# A nanobody against a winged helix-turn-helix regulator

The target is a winged helix-turn-helix transcriptional regulator from a Candidatus Woesearchaeota archaeon.

Target sequence: MIHEIFTKKNIEILMFLSKESVHIRDIADILHISPGKVHSAVQLFKKYKLVTERKKKNLKIIELNNNSLLWKKIKQLLEMEVKK

Starting nanobody, numbered sequentially along the chain: QVQLVESGGGLVQAGGSLRLSCAVSGRTLRIGAMGWFRQAPGKEREFVATIDVYLDKTLYADSVKGRFTISRDTAKNMVFLQMNSLKIEDTALYYCAVGYLDVSRDYTRPEDYDYWGQGTQVTVSS

This is the structural model for those sequences.
Amino acid sequence: MIHEIFTKKNIEILMFLSKESVHIRDIADILHISPGKVHSAVQLFKKYKLVTERKKKNLKIIELNNNSLLWKKIKQLLEMEVKK
Amino acid sequence: QVQLVESGGGLVQAGGSLRLSCAVSGRTLRIGAMGWFRQAPGKEREFVATIDVYLDKTLYADSVKGRFTISRDTAKNMVFLQMNSLKIEDTALYYCAVGYLDVSRDYTRPEDYDYWGQGTQVTVSS
């Protein structure tokens, strides 16, 4: 379900990937998020075509698809000012 | 693990301009926001401006909106504060700060920031 994308950690992973292309294991280390949660998040993002995976030798590099319409909509939501 | 060095402070006449710089070094990949705060004698540290590293969204304190501009140089890990139309009440010690990426933070409070510089003095005279 698309709403599963909207957890704190999932959004933080997407924001990080918008500026950085990294090996999947480095996401967990850099962001201090458990490897299991990172793995689940990446599988979810691949399902919705938010990220691509490419292999370079034996390394899996995760890249956010900045041209994804879904990512563009998510970014617009994150940029909205929510007043109280 | 992150070090911040402010520069560009000094004495300036009211109505004048000043540009503050902050060099950020060390392990910067987790940084989600960079900001400026100020502290006048006998007062608490107050928010001035912040910029979100990933969204490039800026936010300003009402007292400086329209007069101050925050910007950054991504390649050099630098953040700047351009201060125009300076007033006597802008006199303060100005601090650069950086905070980790955390979507629950609005980065307008000192507790939202993880590393601080030593500050640079700005004095506005009439």
């Amino acid at each position: 379900m698309i709403h599963e994308i909207f957890t704190k950690k999932n959004i933080e992973i997407l924001m990080f990937l918008s500026k950085e292309s990294v090996h999947i294991r480095d996401i967990a280390d850099i962001l201090h998020i458990s490897p299991g949660k990172v793995h689940s998040a990446v599988q979810l993002f691949k399902k919705y075509k938010l990220v691509t995976e490419r292999k370079k030798k034996n390394l899996k590099i995760i890249e956010l698809n900045n041209n994804s319409l879904l990512w563009k909509k998510i970014k617009q939501l994150l940029e909205m000012e929510v007043k109280k | 693990q992150v070090q911040l060095v402010e520069s560009g402070g000094g004495l300036v006449q009211a109505g004048g301009s000043l540009r503050l710089s902050c060099a950020v070094s060390g392990r910067t990949l987790r940084i989600g926001a960079m900001g400026w705060f100020r502290q006048a004698p006998g007062k608490e540290r107050e928010f001035v401006a912040t910029i979100d590293v990933y969204l490039d969204k800026t936010l300003y304190a009402d007292s400086v909106k329209g007069r101050f501009t925050i910007s950054r140089d991504t390649a050099k890990n630098m953040v700047f504060l351009q201060m125009n139309s300076l007033k006597i009440e802008d006199t303060a010690l100005y601090y650069c700060a950086v905070g980790y990426l955390d979507v629950s933070r609005d980065y307008t409070r000192p507790e939202d920031y993880d590393y601080w510089g030593q500050g640079t003095q700005v004095t506005v005279s009439s």

All structures and outcomes here were predicted by computer, and none was measured in an experiment.

## The binder's loops around target E12 and M15

The first mutant was Y54V/D102Q. In the starting binder, our initial reference, CDR2 residue Y54 lay against target M15, F16 and K19, while CDR3 residue D102 formed a salt bridge with target K8, near the like-charged E12. The modelled interaction got much weaker. No reliable pose emerged, and losing either the ring or the charge could have been responsible.

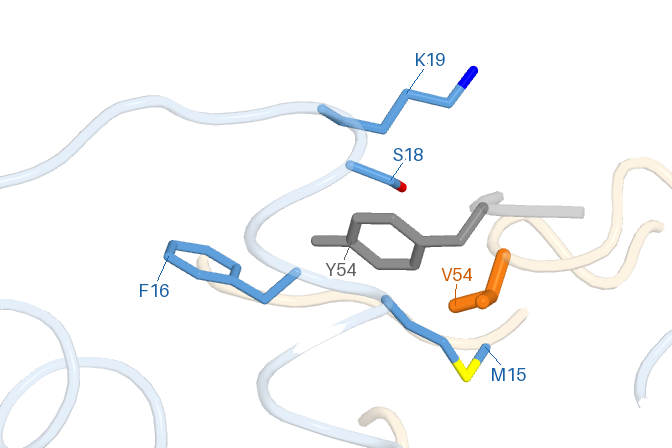
Y54V overlaid on the earlier pose near target M15, F16 and K19, with the old side chain gray, the new one orange and target residues blue. Throughout, dashed lines are the polar contacts of just the one model drawn; only those that persist from model to model count as bonds in the text.

R30G/V103I removed a CDR1 arginine that hydrogen-bonded to target H32 and enlarged a valine that touched target K8 and E12. The pair was predicted to be helpful and became the reference. G30 only grazed the target, but I103 kept the backbone hydrogen bond to E12 and also reached I11 and M15. Its extra carbon plausibly buried more nonpolar surface, though the glycine may have contributed too.

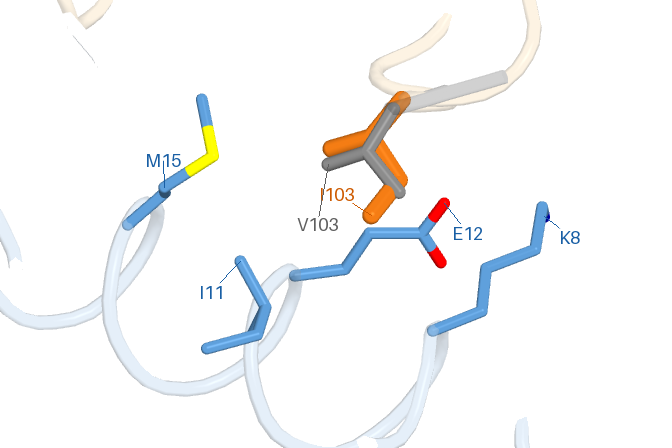
V103I among target K8, I11, E12 and M15.

Y54L/I103R replaced both the ring on target M15, F16 and K19 and the newly placed isoleucine. This was predicted to be very harmful, and left no dependable pose. Arginine might seem a partner for target E12, but it may have suited the nonpolar I11 and M15 poorly.

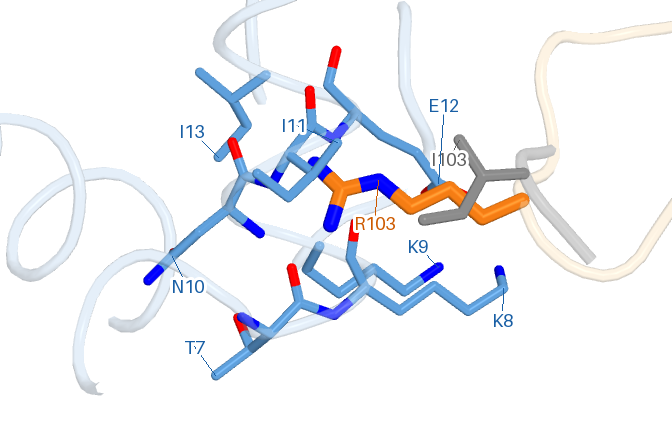
I103R overlaid on the earlier pose near target K8, I11 and E12.

In G30R/K57V/R109K, the binder's G30 had skimmed target F16 and I30, K57 in CDR2 had rested on target E79, and R109 had no lasting contact. The modelled interaction weakened sharply. R30 touched target I30 and H32, V57 met E79, V82 and K83, and K109 stayed clear. These added contacts did not explain the loss.

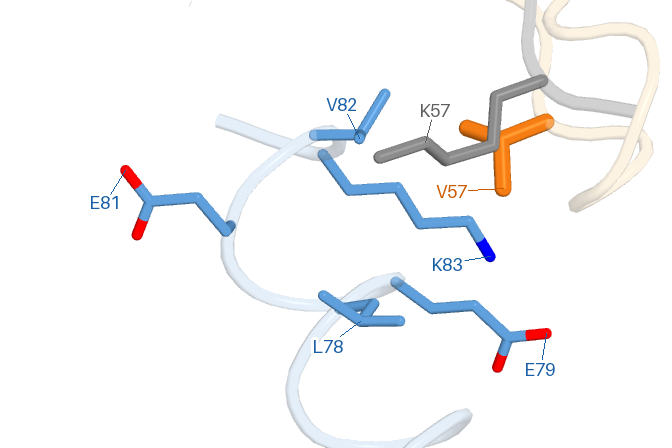
K57V beside target E79, V82 and K83.

Y54N/L101F altered the binder's tyrosine again, along with a CDR3 leucine lying on target E12, M15 and F16. The prediction was strongly harmful, with no trustworthy pose. Asparagine offers little nonpolar surface, and phenylalanine may have crowded the leucine's site.

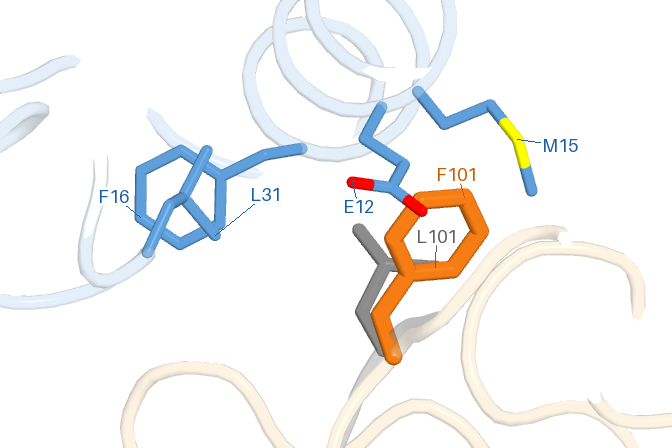
L101F overlaid on the earlier pose near target E12, M15 and F16.

R27L/I103Y changed a CDR1 arginine paired with target D29 and the isoleucine set among target K8, I11, E12 and M15. The modelled interaction became far weaker, and the binder's placement was uncertain. The missing salt bridge or an oversized ring could account for this.

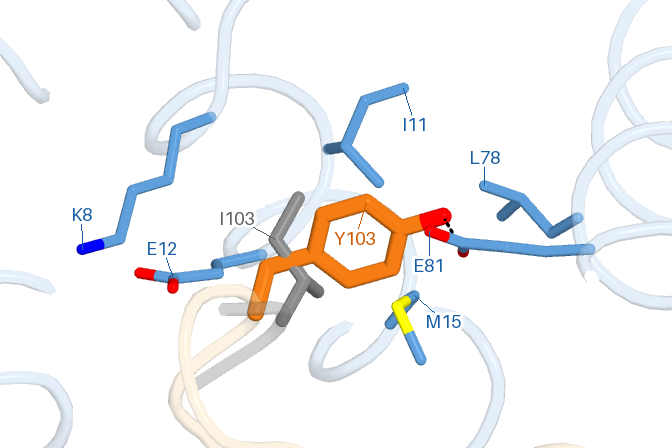
I103Y near target K8, I11, E12 and M15.

L55R/I103Q replaced the same isoleucine and a CDR2 leucine that contacted target M15, L78 and E79. Together they were predicted to be very harmful. No convincing pose remained, perhaps because both put polar groups against largely nonpolar surfaces.

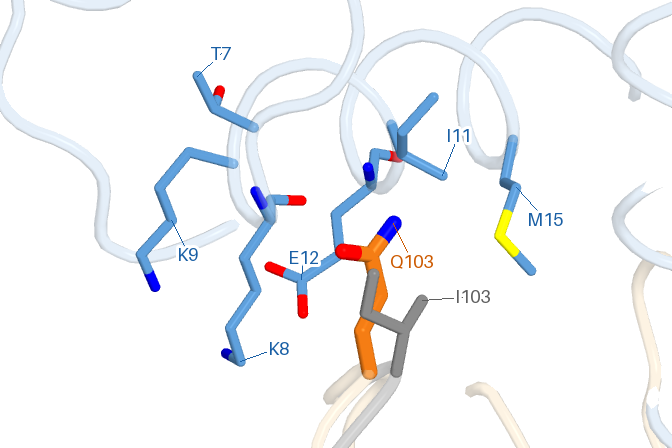
I103Q overlaid on the earlier pose near target K8, I11, E12 and M15.

G30R/K57V/I103V restored two starting residues, displacing the binder's lightly touching glycine and its isoleucine, and also replaced the lysine on target E79. The modelled interaction got much weaker. R30 regained its hydrogen bond to target H32 and V57 reached V82 and K83, but V103 lost I11 and M15. That fitted a preference for isoleucine, although the arginine was also a suspect.

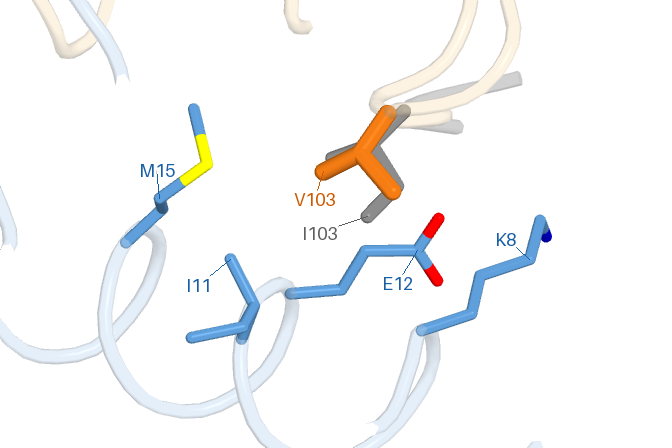
I103V among target K8, I11, E12 and M15.

## CDR2, the target's C-terminal helix and the periphery

Y54H/K57V/D106K changed the binder's ring on target M15, F16 and K19, its lysine on target E79, and a CDR3 aspartate without steady contacts. The modelled interaction grew stronger, and this mutant became the reference. H54 retained M15 and K19, V57 covered E79, V82 and K83, and K106 made no stable contact. Valine probably suited target V82 and avoided a positive charge near K83. Yet K57V had also appeared in two much weaker mutants, both carrying R30, so its own share was unclear.

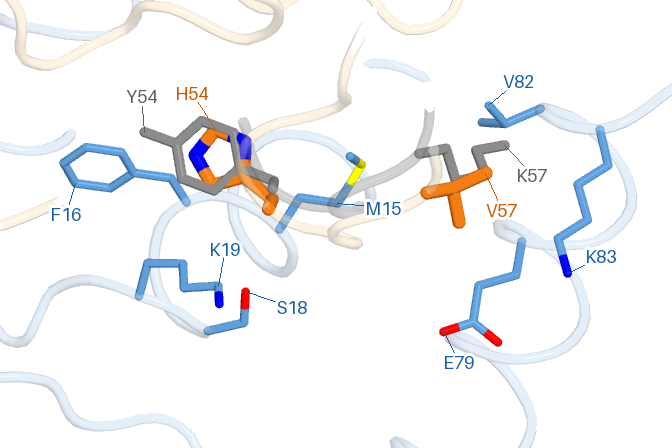
Y54H and K57V with target M15, K19, E79, V82 and K83.

A33G/D112N involved a CDR1 and a CDR3 residue, neither in steady contact with the target. The pair was predicted to be helpful and was carried into the new reference. Neither replacement gained a contact, and binder L55 lost one with target K75. The contacts left the gain unexplained, though loop shape or overall charge may have mattered.

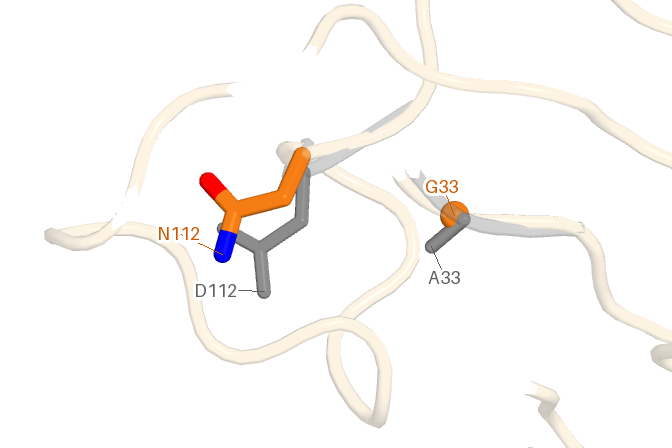
A33G and D112N, with no target residue close enough to be drawn.

In L29I/D52F/V57L, the binder's L29 had rested on target E20 and I30, D52 had brushed M15 and V82, and V57 had covered E79, V82 and K83. The predicted effect was severely harmful, with no settled pose. Two larger side chains may have overfilled the space near target V82.

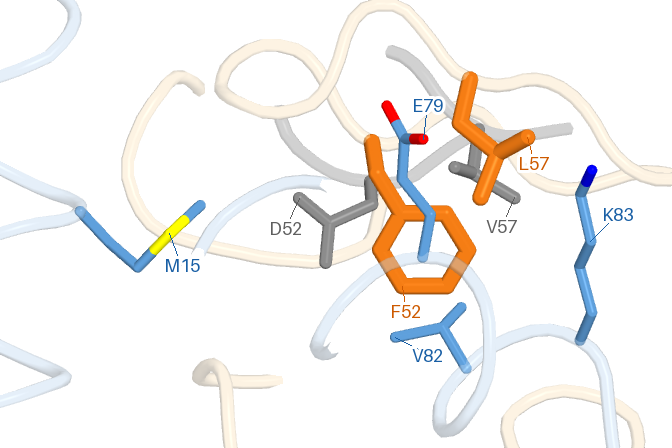
V57L and D52F near target M15, E79, V82 and K83.

L29I/L55V changed that same CDR1 leucine and the CDR2 leucine spanning target M15, L78, E79 and V82. The modelled interaction was far weaker. I29 traded target E20 for F16, while V55 touched K75, L78 and E79 but lost M15 and V82. Binder D52 and L59 now packed against V82. Valine was perhaps too short to bridge the two target helices.

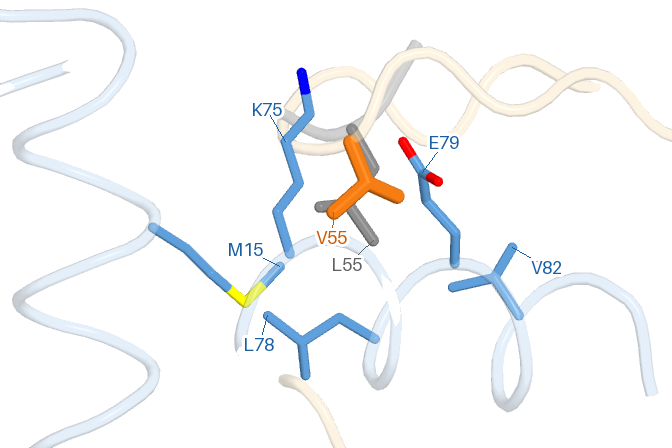
L55V with target M15, K75, L78, E79 and V82.

G30R/D52N/V57K replaced the binder's glycine grazing target I30, its aspartate grazing M15 and V82, and its valine on E79, V82 and K83. This was predicted to be harmful. R30 hydrogen-bonded to target H32, N52 remained marginal, and K57 only brushed V82. Losing the valine's packing was a likely cost, and once again the arginine's contact with H32 accompanied a weaker prediction.

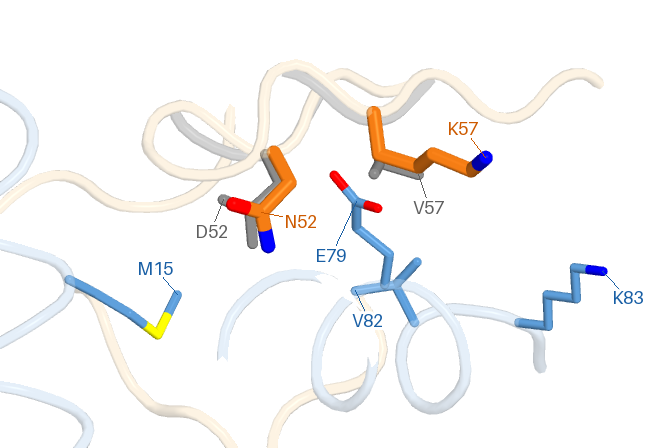
V57K and D52N near target M15, E79, V82 and K83.

L55R/L101F/S104E altered the binder's bridging leucine, its leucine on target E12 and M15, and a CDR3 serine just reaching target K8. The modelled interaction got far weaker, and no pose was credible. Disturbing two leucines that shared target M15 may have outweighed any attraction between the glutamate and K8.

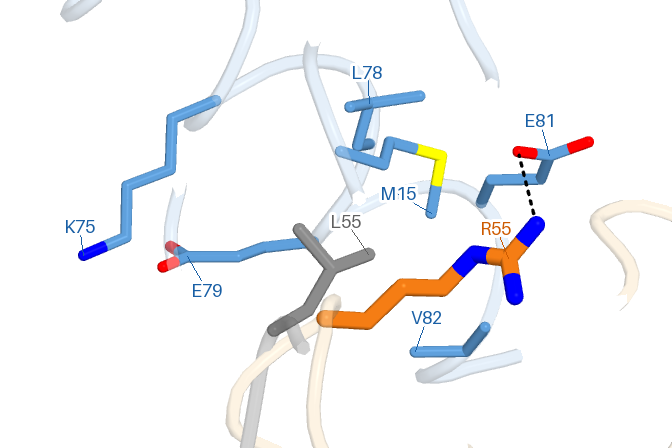
L55R near target M15, L78, E79, E81 and V82.

## Charged contacts and the edges of the interface

D56N/L59I changed two CDR2 residues, an aspartate salt-bridged to target K19 and a leucine lightly touching target V82 and K83. It was predicted to be very harmful. N56 scarcely reached K19, while I59 packed against V82 and binder L101 gained target F16. Since asparagine keeps aspartate's shape, the missing charge was the likeliest cause.

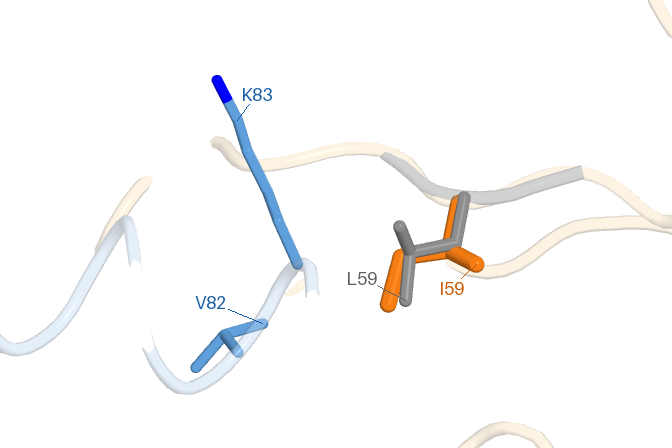
L59I beside target V82 and K83.

H54N/L55R/D102Q replaced the binder's histidine on target M15 and K19, its bridging leucine, and its aspartate paired with target K8. The modelled interaction weakened greatly. N54 hydrogen-bonded to the backbone of target M15, and R55 to that of L78. R55 also formed a salt bridge with target E81, as did binder D56 with target K75. However, N54 lost K19 and Q102 lost K8. The new polar contacts may not have repaid those losses and the cost of shedding water.

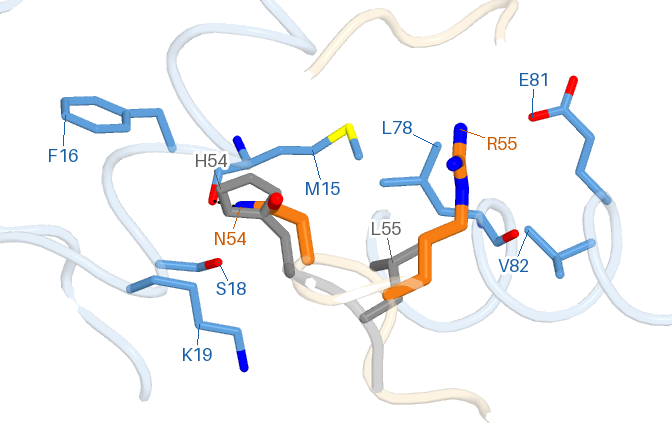
L55R and H54N with target M15, K19, L78, E81 and V82.

R27K/D52G changed the binder's arginine paired with target D29 and its aspartate at the fringe of target M15 and V82. The pair was predicted to be highly harmful and gave no reliable pose. Lysine might not reproduce arginine's hydrogen bonding, or glycine might have loosened CDR2.

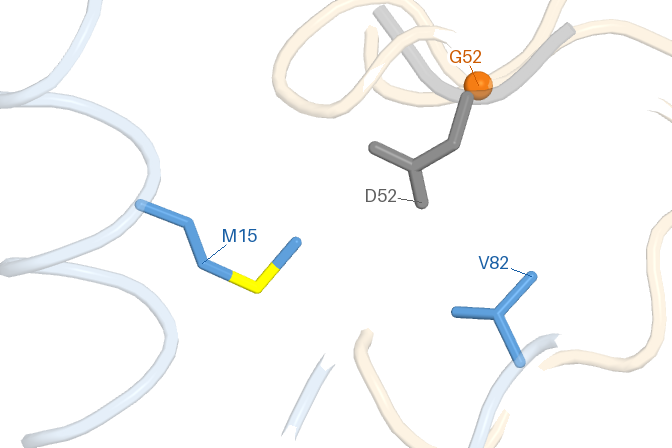
D52G near target M15 and V82.

L55F/S104R enlarged the binder's leucine on target M15, L78, E79 and V82 and its serine beside target K8. The modelled interaction became much weaker. F55 kept those partners and added K75, R104 lay against K8, and binder V57 lost target E79. The ring may have displaced its neighbours, while the arginine brought like charges together.

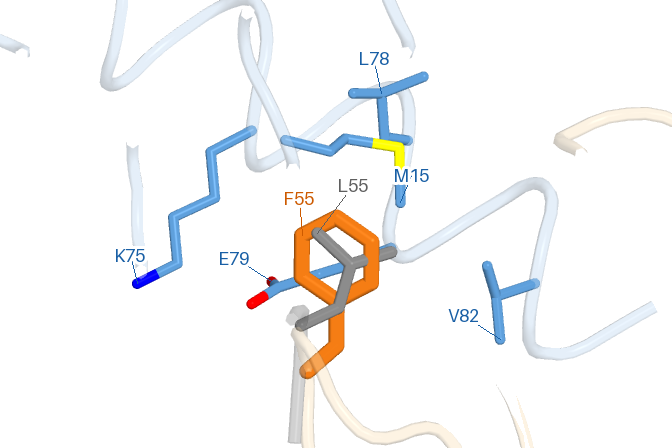
L55F with target M15, K75, L78, E79 and V82.

G30K/S104G replaced two binder residues with only glancing contacts, to target I30 and K8 respectively. This was predicted to be very harmful. The binder adopted a different pose, with K30 brushing target K83 and G104 making a backbone hydrogen bond to target S18. The small contacts that were lost did not explain so large a shift.

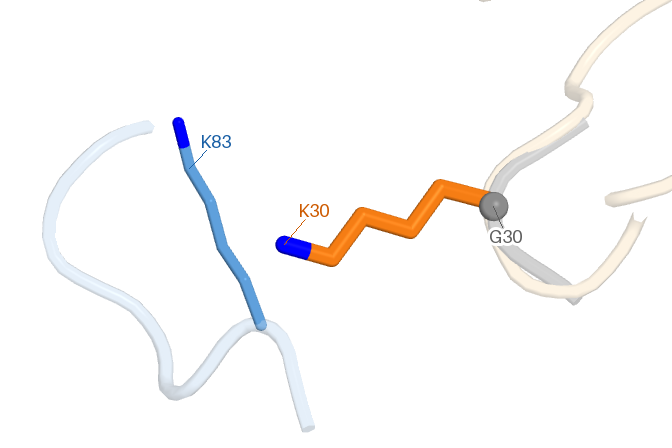
G30K near target K83, with the old binder overlaid on the new pose.

## The interface as a whole

The best design was the reference carrying R30G/A33G/Y54H/K57V/V103I/D106K/D112N. Its modelled interaction was much stronger than the starting binder's, and its interface was predicted with confidence.

Final nanobody: QVQLVESGGGLVQAGGSLRLSCAVSGRTLGIGGMGWFRQAPGKEREFVATIDVHLDVTLYADSVKGRFTISRDTAKNMVFLQMNSLKIEDTALYYCAVGYLDISRKYTRPENYDYWGQGTQVTVSS

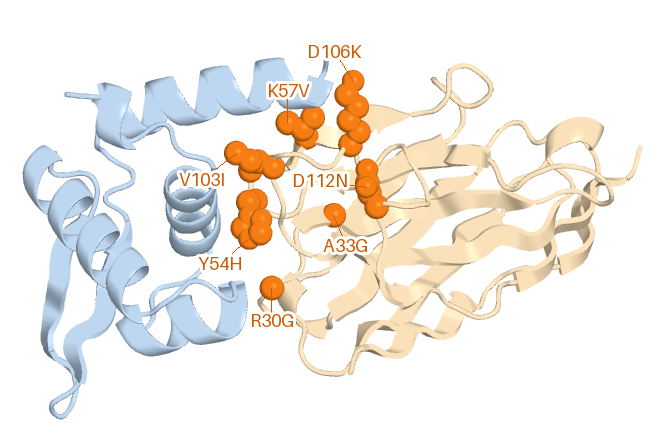
The final complex, with the target pale blue, the binder pale orange and side chains that differ from the start as orange spheres.

Every mutant combined replacements, so preferences at single positions remain inferences. The predictions favored medium-sized aliphatic side chains in the binder's core contacts: L55 between target M15 and L78, L101 on E12 and M15, I103 reaching I11, and V57 on V82. Position 54 fared best with a ring against target M15 and K19, histidine in the best design.

Around this core, the predictions favored keeping binder R27, D56 and D102 paired with target D29, K19 and K8, with L29 on target I30 and glycine at binder position 30. They disfavored mutants with bulky or polar side chains at binder positions 55, 101 and 103, a shortened side chain at 55, neutralized salt bridges, or a long positive side chain at 30 or 104.